User: What surface does this minibinder cover on its target, an HPt domain-containing protein from Pseudomonadota?

Target sequence: MSEPQNPGSPGATPPSAPAGLDAVALGRLRELDPDGRHGVLQRVLTAFETSLSRMLVQLAAEREGGNAAVVAGVAHTLKSSSASVGALELARACAEVEHRLRTGEPGSLGGDIERLTLAGESALATVRAMLRP

Starting binder: PLSKKEKREILEFLKSFFVNDAKELIKELEKADDDDDDADELKEDIAKAMSLLDLLEKIMEEKFKQ

The predicted pose of the binder on its target:
């Protein structure tokens, strides 16, 4: 019942969202280790940073004559992990690229790669700033 | 606040994600020579993933298996 509103957003343009991971997602991670005794939040963010870094290298390797299956796999893996850490713009880009590649909608793989790379680099910078304030 | 069920679902999800990530790293390590600089980085990344997986299992055992 607390989710009434939100007229549809028209948004054809990328949002200019401020840096930062979604507070609700981070709160969920904190509730797994509420006193911070086990370092869960830091460990999850560190693992996400490592995984994201590797996948950005994979995406860069696909820029010229790339393999759509590789790009779809990256999008699939990052969609859920980025949502879990609150990297919501990256999660959305991943979902949209995965959908396009799965359904065969018109578009370009180069554009998919660029979208994922830009969102991924922004998320990576945000996570690194949190890990090394 | 999250329910006990919601906390378990998040833990199981994170575990599944990092199990898959570790599997992919192990596949890459199997392709690398043992004296390759890339192999050393892969081994470090695998160890980080396995340490996180071990932690997640301990939290699940503490909070949800009595």
């Amino acid at each position: 019942m607390s989710e009434p509103q939100n007229p549809g957003s028209p948004g054809a343009t990328p949002p200019s969202a401020p840096a930062g991971l979604d507070a609700v997602a981070l709160g969920r991670l904190r509730e797994l280790d509420p006193d911070g005794r086990h370092g869960v939040l830091q460990r999850v963010l560190t693992a996400f940073e490592t995984s994201l870094s590797r996948m950005l290298v994979q995406l860069a390797a696909e820029r010229e004559g790339g393999n759509a299956a590789v790009v779809a796999g990256v999008a699939h893996t990052l969609k859920s992990s980025s949502a879990s850490v609150g990297a919501l713009e990256l999660a959305r880009a991943c979902a949209e690229v995965e959908h396009r590649l799965r359904t065969g909608e018109p578009g370009s793989l180069g554009g998919d790669i660029e979208r994922l790379t830009l969102a991924g680099e922004s998320a990576l910078a945000t996570v690194r700033a949190m890990l090394r304030p | 606040p999250l329910s006990k069920k919601e906390k378990r679902e998040i833990l199981e999800f994170l575990k599944s994600f990092f199990v898959n990530d570790a599997k992919e790293l192990i596949k890459e390590l199997e392709k690398a020579d043992d004296d390759d600089d890339d192999a050393d980085e892969l081994k470090e990344d695998i160890a980080k993933a396995m340490s996180l997986l071990d932690l997640l299992e301990k939290i699940m055992e503490e909070k949800f298996k009595q």

Expert: It covers a mostly helical surface that includes target Arg28 to Leu32, His38 to Arg54, and Thr77 to Ser81. The binder has 66 residues and meets this surface with two helices and its N-terminal loop. Every structure and effect discussed here is predicted, and none is measured.

User: Each design builds on the best so far, the parent sequence. Does F17I weaken or strengthen the binder's grip?

Expert: It greatly strengthens the predicted grip. In the first helix, Phe17 rests against target Thr77 and Ser81, whereas Ile17 sits against Ser80 and Ser81. Binder Leu52 also loses contact with target Arg43. A compact, branched side chain may fit beside these small serines better than a ring does. F17I enters the parent sequence.

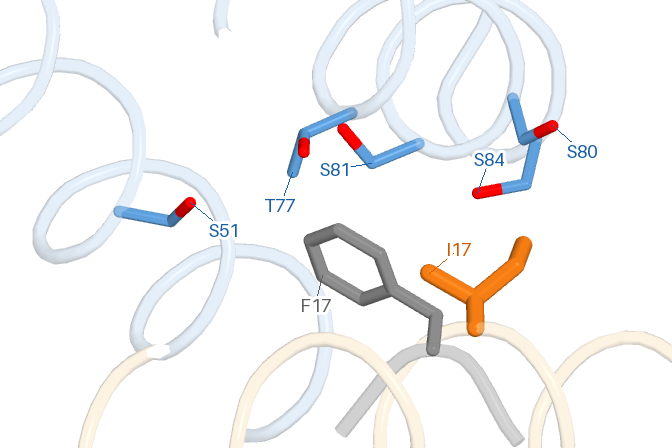
F17I beside target Thr77, Ser80 and Ser81, with the old side chain gray, the new one orange and target residues blue. These views use one predicted model apiece and draw its polar contacts as dashes; the text counts only contacts that most of the models share.

User: Is P1S/I59K a gain, a loss or neutral for binding?

Expert: A large predicted loss. In the parent sequence, Pro1 grazes target Glu31, and Ile59 in the second helix leans on target His38. The new design has no reliable placement on the target, so its contacts are unknown, and this pair alone cannot show which change is responsible.

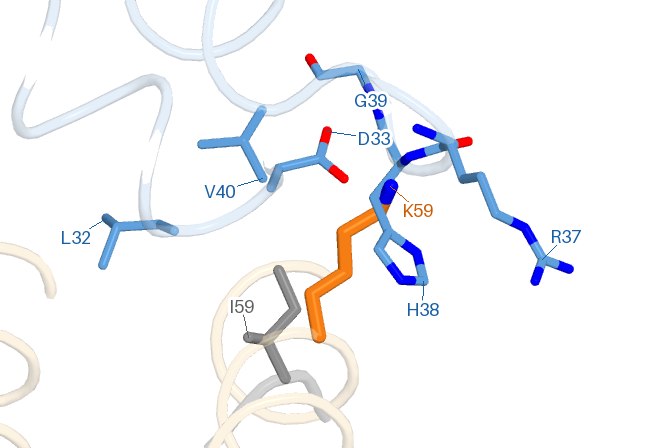
I59K overlaid on the parent pose, near target His38 and Val40.

User: Does I59K alone lose affinity for the target?

Expert: Yes, predicted affinity falls sharply, again without a dependable binding pose. This change is therefore enough to do the damage without P1S. Lysine probably suits the site poorly because it replaces nonpolar packing against target His38 with a flexible, charged chain.

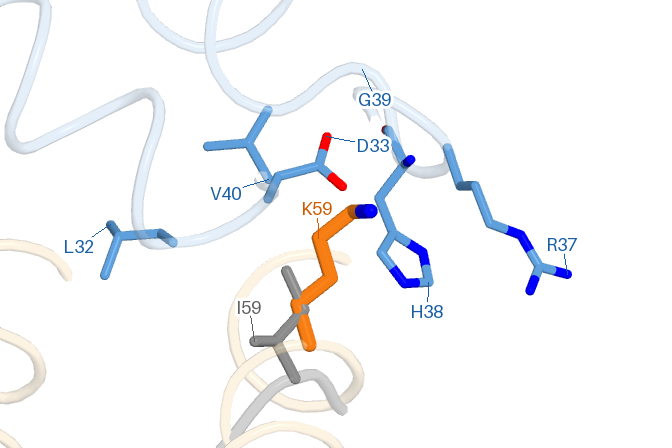
I59K superimposed on the parent pose, with target Arg37, His38 and Val40.

User: Does E28D/I59K sacrifice binding strength?

Expert: Yes, much of the modelled strength goes. Binder Glu28 has no lasting target contact, and the design cannot be placed with confidence. Losing Ile59 against target His38 is the likely cause, and shortening the acid at position 28 offers no rescue.

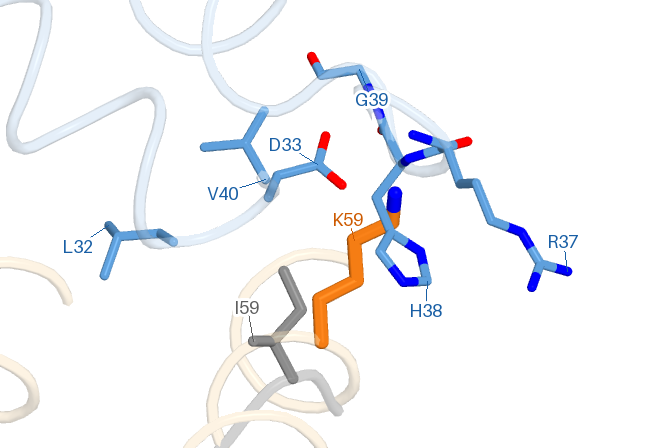
I59K from E28D/I59K, set on the parent pose near target His38 and Val40.

User: Does P1S/L55I improve affinity?

Expert: Yes, computed affinity improves. Ser1 only brushes target Glu31, as proline does. In the second helix, Ile55 keeps leucine's contacts with target His38 and Arg43, while binder Leu52 regains its contact with Arg43. Branching closer to the backbone might adjust the local packing, but neither change is tested alone, so neither takes the credit. Both carry forward.

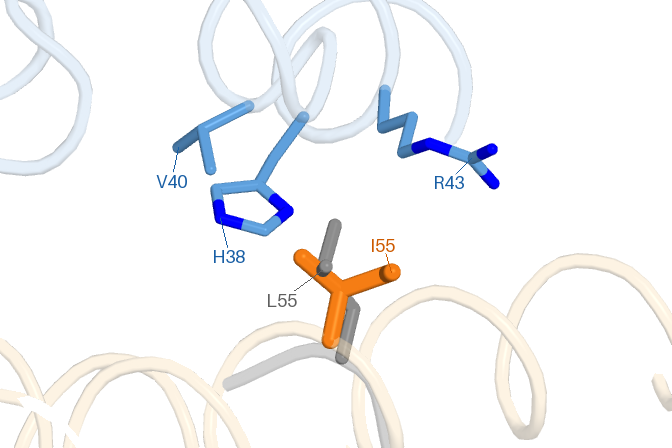
L55I beside target His38, Val40 and Arg43.

User: Does binding survive L14F intact?

Expert: No, it is predicted to weaken severely. Leu14 in the first helix nestles against target Leu29, and with phenylalanine no trustworthy pose emerges. Both side chains are hydrophobic, so the ring's bulk or shape is the likelier problem.

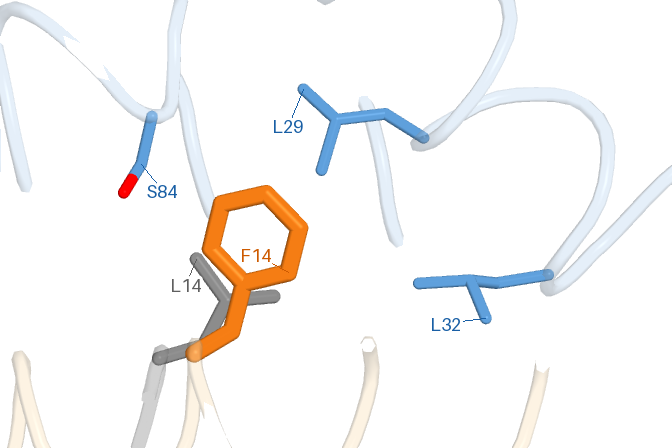
L14F with target Leu29, Leu32 and Ser84.

User: Does I17H loosen or tighten the grip?

Expert: It loosens the expected grip considerably. Ile17 lies against target Ser80 and Ser81, but His17 makes only glancing contact with Ser81. Although serines can form hydrogen bonds, this spot appears to reward close packing more than a polar partner. Ile17 stays.

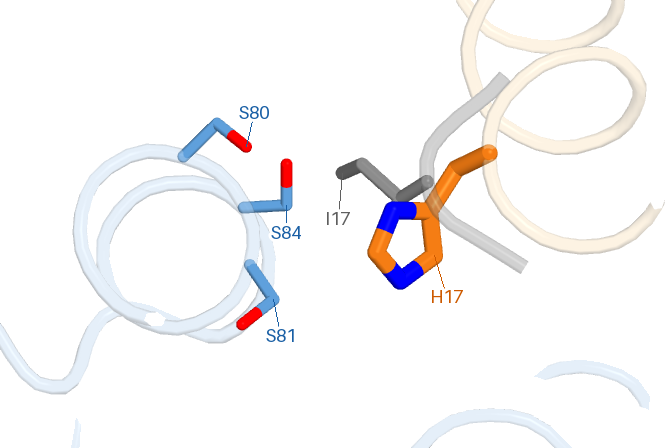
I17H near target Ser80, Ser81 and Ser84.

User: How would you label S1N for binding: gain, loss or neutral?

Expert: Neutral, in the prediction. Ser1 hardly reaches target Glu31, while Asn1 forms a backbone hydrogen bond with it. At a chain end, competition from water may leave such a bond worth little. The parent sequence keeps serine.

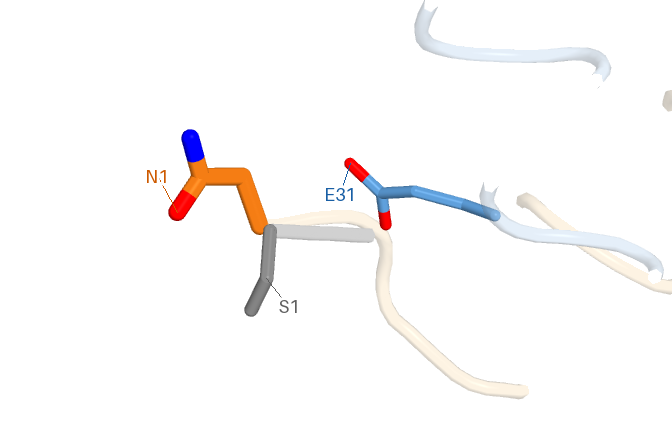
S1N next to target Glu31.

User: Does the D38P design lose affinity?

Expert: No, predicted affinity is preserved. Binder position 38, in the second helix, makes no persistent target contact as either aspartate or proline. Proline often disrupts helices, but here it brings no evident cost or benefit and is not adopted.

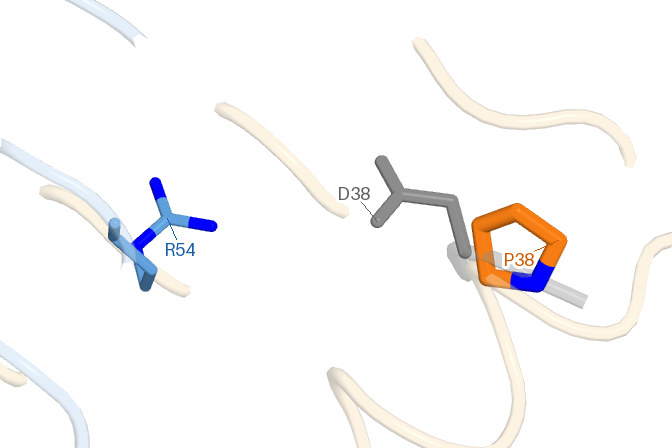
D38P shown with target Arg54.

User: Does D21L give up binding strength?

Expert: No, modelled strength improves. Asp21 in the first helix hydrogen-bonds to target Ser51, and Leu21 trades that bond for packing against Ala47 and Ser51. Covering these small residues with a nonpolar side chain plausibly pays better than drawing a charged group out of water. D21L joins the parent sequence.

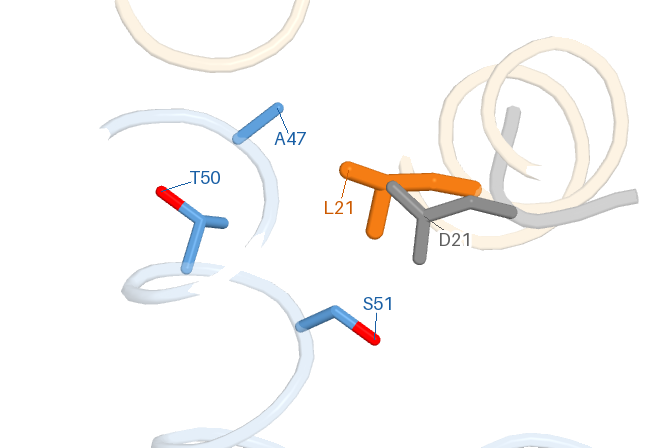
D21L alongside target Ala47, Thr50 and Ser51.

User: Does binding come through L14H intact?

Expert: No, computed binding is far weaker. His14 retains leucine's contact with target Leu29 and even adds a hydrogen bond to Ser84. That bond presumably cannot repay the cost of putting a polar ring in a hydrophobic spot.

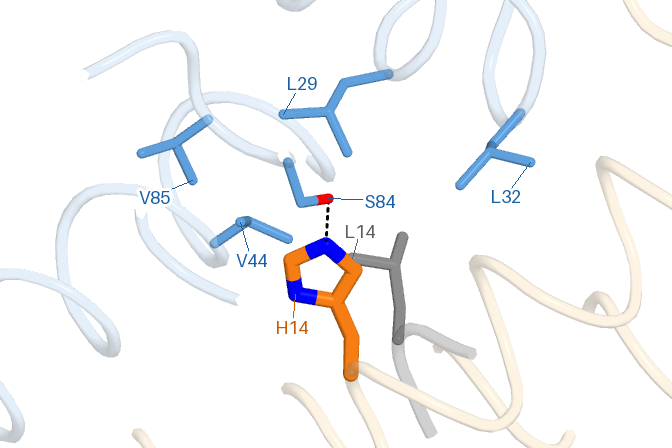
L14H among target Leu29, Leu32, Val44 and Ser84.

User: Does L2Q weaken or strengthen the hold on the target?

Expert: Neither, the predicted hold is essentially unchanged. Leu2, in the N-terminal loop, touches target Arg28 and Glu31 and makes a backbone hydrogen bond to Glu31. Gln2 touches both too, but bonds to the backbone of Arg28 instead. The trade seems even, and Leu2 remains.

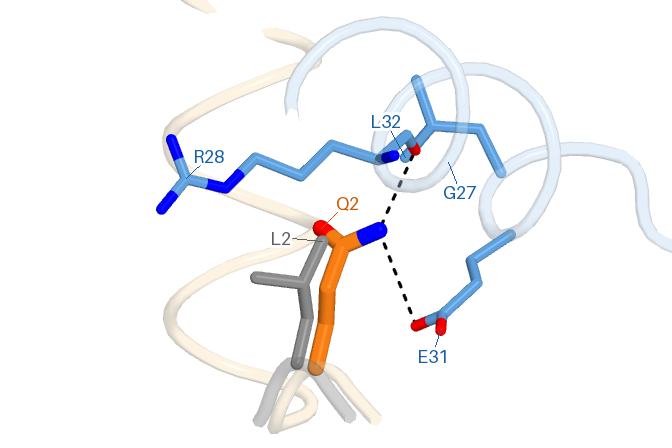
L2Q beside target Arg28 and Glu31.

User: Does D45Y count as a gain, a loss or neutral?

Expert: A loss of predicted binding. Asp45 and Tyr45 both meet target Thr50 from the second helix, but with tyrosine, binder Leu25 no longer contacts target Arg54. The larger ring may disturb that neighborhood, or removing a negative charge near the arginine may matter. Asp45 stays.

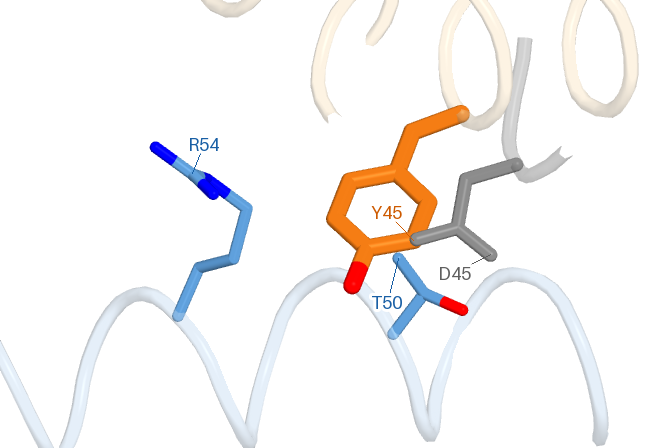
D45Y with target Thr50 and Arg54.

User: Does the L14A design lose affinity?

Expert: Yes, expected affinity drops steeply. Ala14 gives up leucine's contact with target Leu29 and only skims Leu32. Binder Leu2 also loses its hydrogen bond to target Glu31, Lys7 its contact with Leu32, and Ile17 its contact with Ser80. New contacts, from binder Phe13 to target Ser84 and binder Leu56 to target Val40, do not compensate. This suggests that Leu14 helps seat the whole binder.

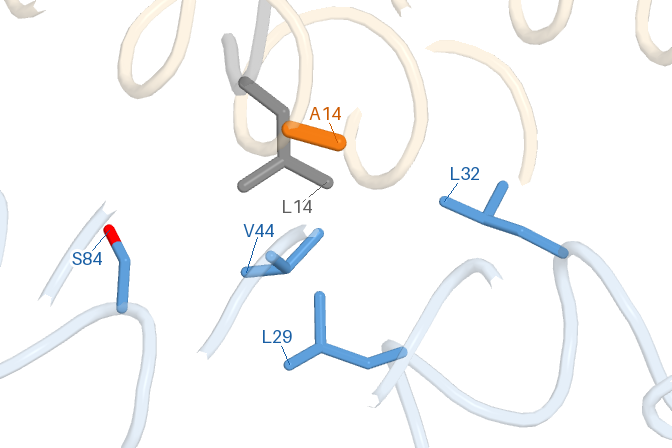
L14A near target Leu29, Leu32 and Ser84.

User: Does I10L sacrifice any strength?

Expert: No, binding is predicted to strengthen. Ile10 and Leu10 both press against target Arg28 and Leu32 from the first helix, so the contacts do not explain the difference. Leucine's shape may fit better, or its greater preference for helices may help. I10L is carried forward.

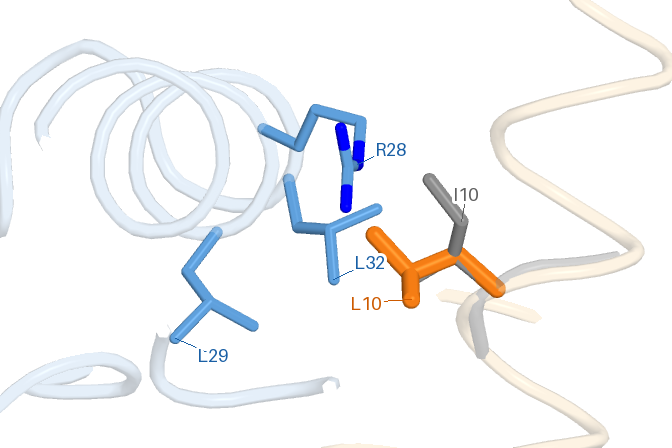
I10L beside target Arg28, Leu29 and Leu32.

User: Does E28D/I59K improve affinity in this updated parent sequence?

Expert: No, computed affinity drops heavily again. Binder Glu28 still lacks a steady partner, Ile59 still rests on target His38, and changing them leaves no reliable pose. The changes adopted in between apparently cannot offset lysine at position 59.

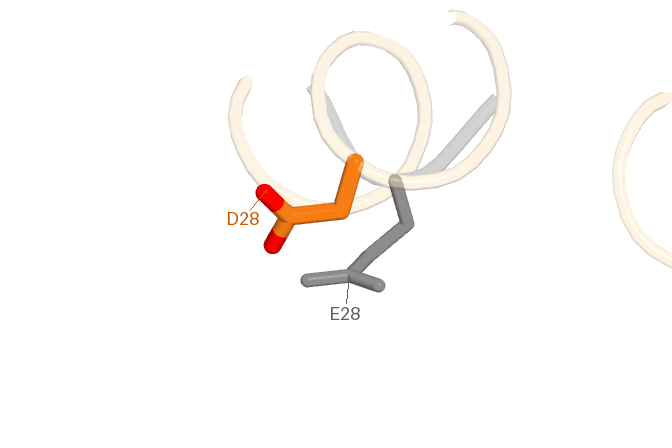
E28D overlaid on the parent pose, with no target residue close enough to draw.

User: Does binding survive K7M intact?

Expert: Yes, modelled binding is about the same. Lys7 and Met7 both lie against target Leu32 from the first helix. The contact probably uses lysine's hydrocarbon stem, which methionine can imitate. The parent sequence keeps Lys7.

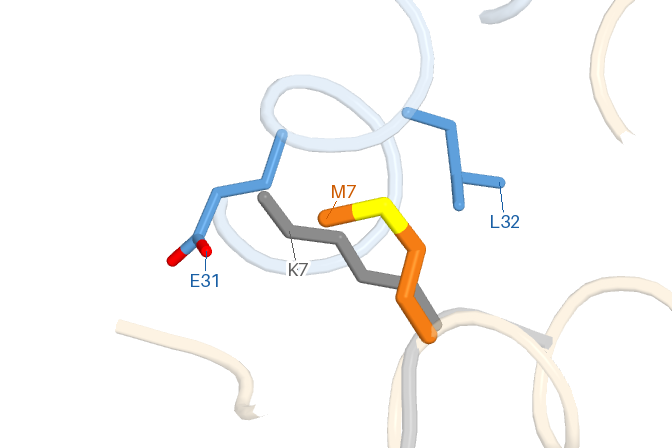
K7M next to target Glu31 and Leu32.

User: Which design is best overall?

Expert: The one carrying P1S/I10L/F17I/D21L/L55I. It is predicted to bind far better than the starting binder, and its interface is modelled with confidence.

Final sequence: SLSKKEKRELLEFLKSIFVNLAKELIKELEKADDDDDDADELKEDIAKAMSLLDILEKIMEEKFKQ

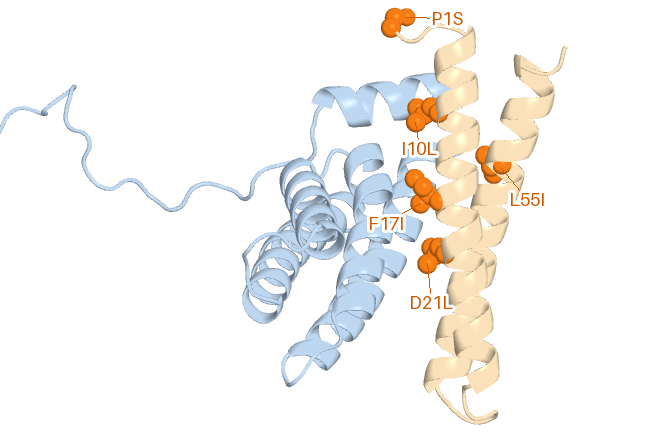
The whole final complex, with the target pale blue, the binder pale orange and side chains that differ from the start as orange spheres.

User: What does this target want from a binder?

Expert: The predictions favor medium-sized aliphatic side chains along the binder's first helix: Leu10 against target Arg28 and Leu32, Leu14 against Leu29, Ile17 against Ser80 and Ser81, and Leu21 against Ala47 and Ser51. On the second helix, they favor keeping Ile59 against target His38 and Asp45 beside target Thr50. Binder Ile55 meets target His38 and Arg43, though its support comes only in combination with Ser1. Binder Leu11, Phe13, Phe18, Leu25 and Leu52 add packing, and binder Ser51 hydrogen-bonds to target Arg43, but these positions are untested.

The predictions argue against alanine, phenylalanine or histidine at binder position 14, either ring tried at 17, tyrosine at 45 and lysine at 59. The single changes tried at 1, 2, 7 and 38 make little difference. Across these designs, well-fitted nonpolar packing does more for predicted binding than an added hydrogen bond.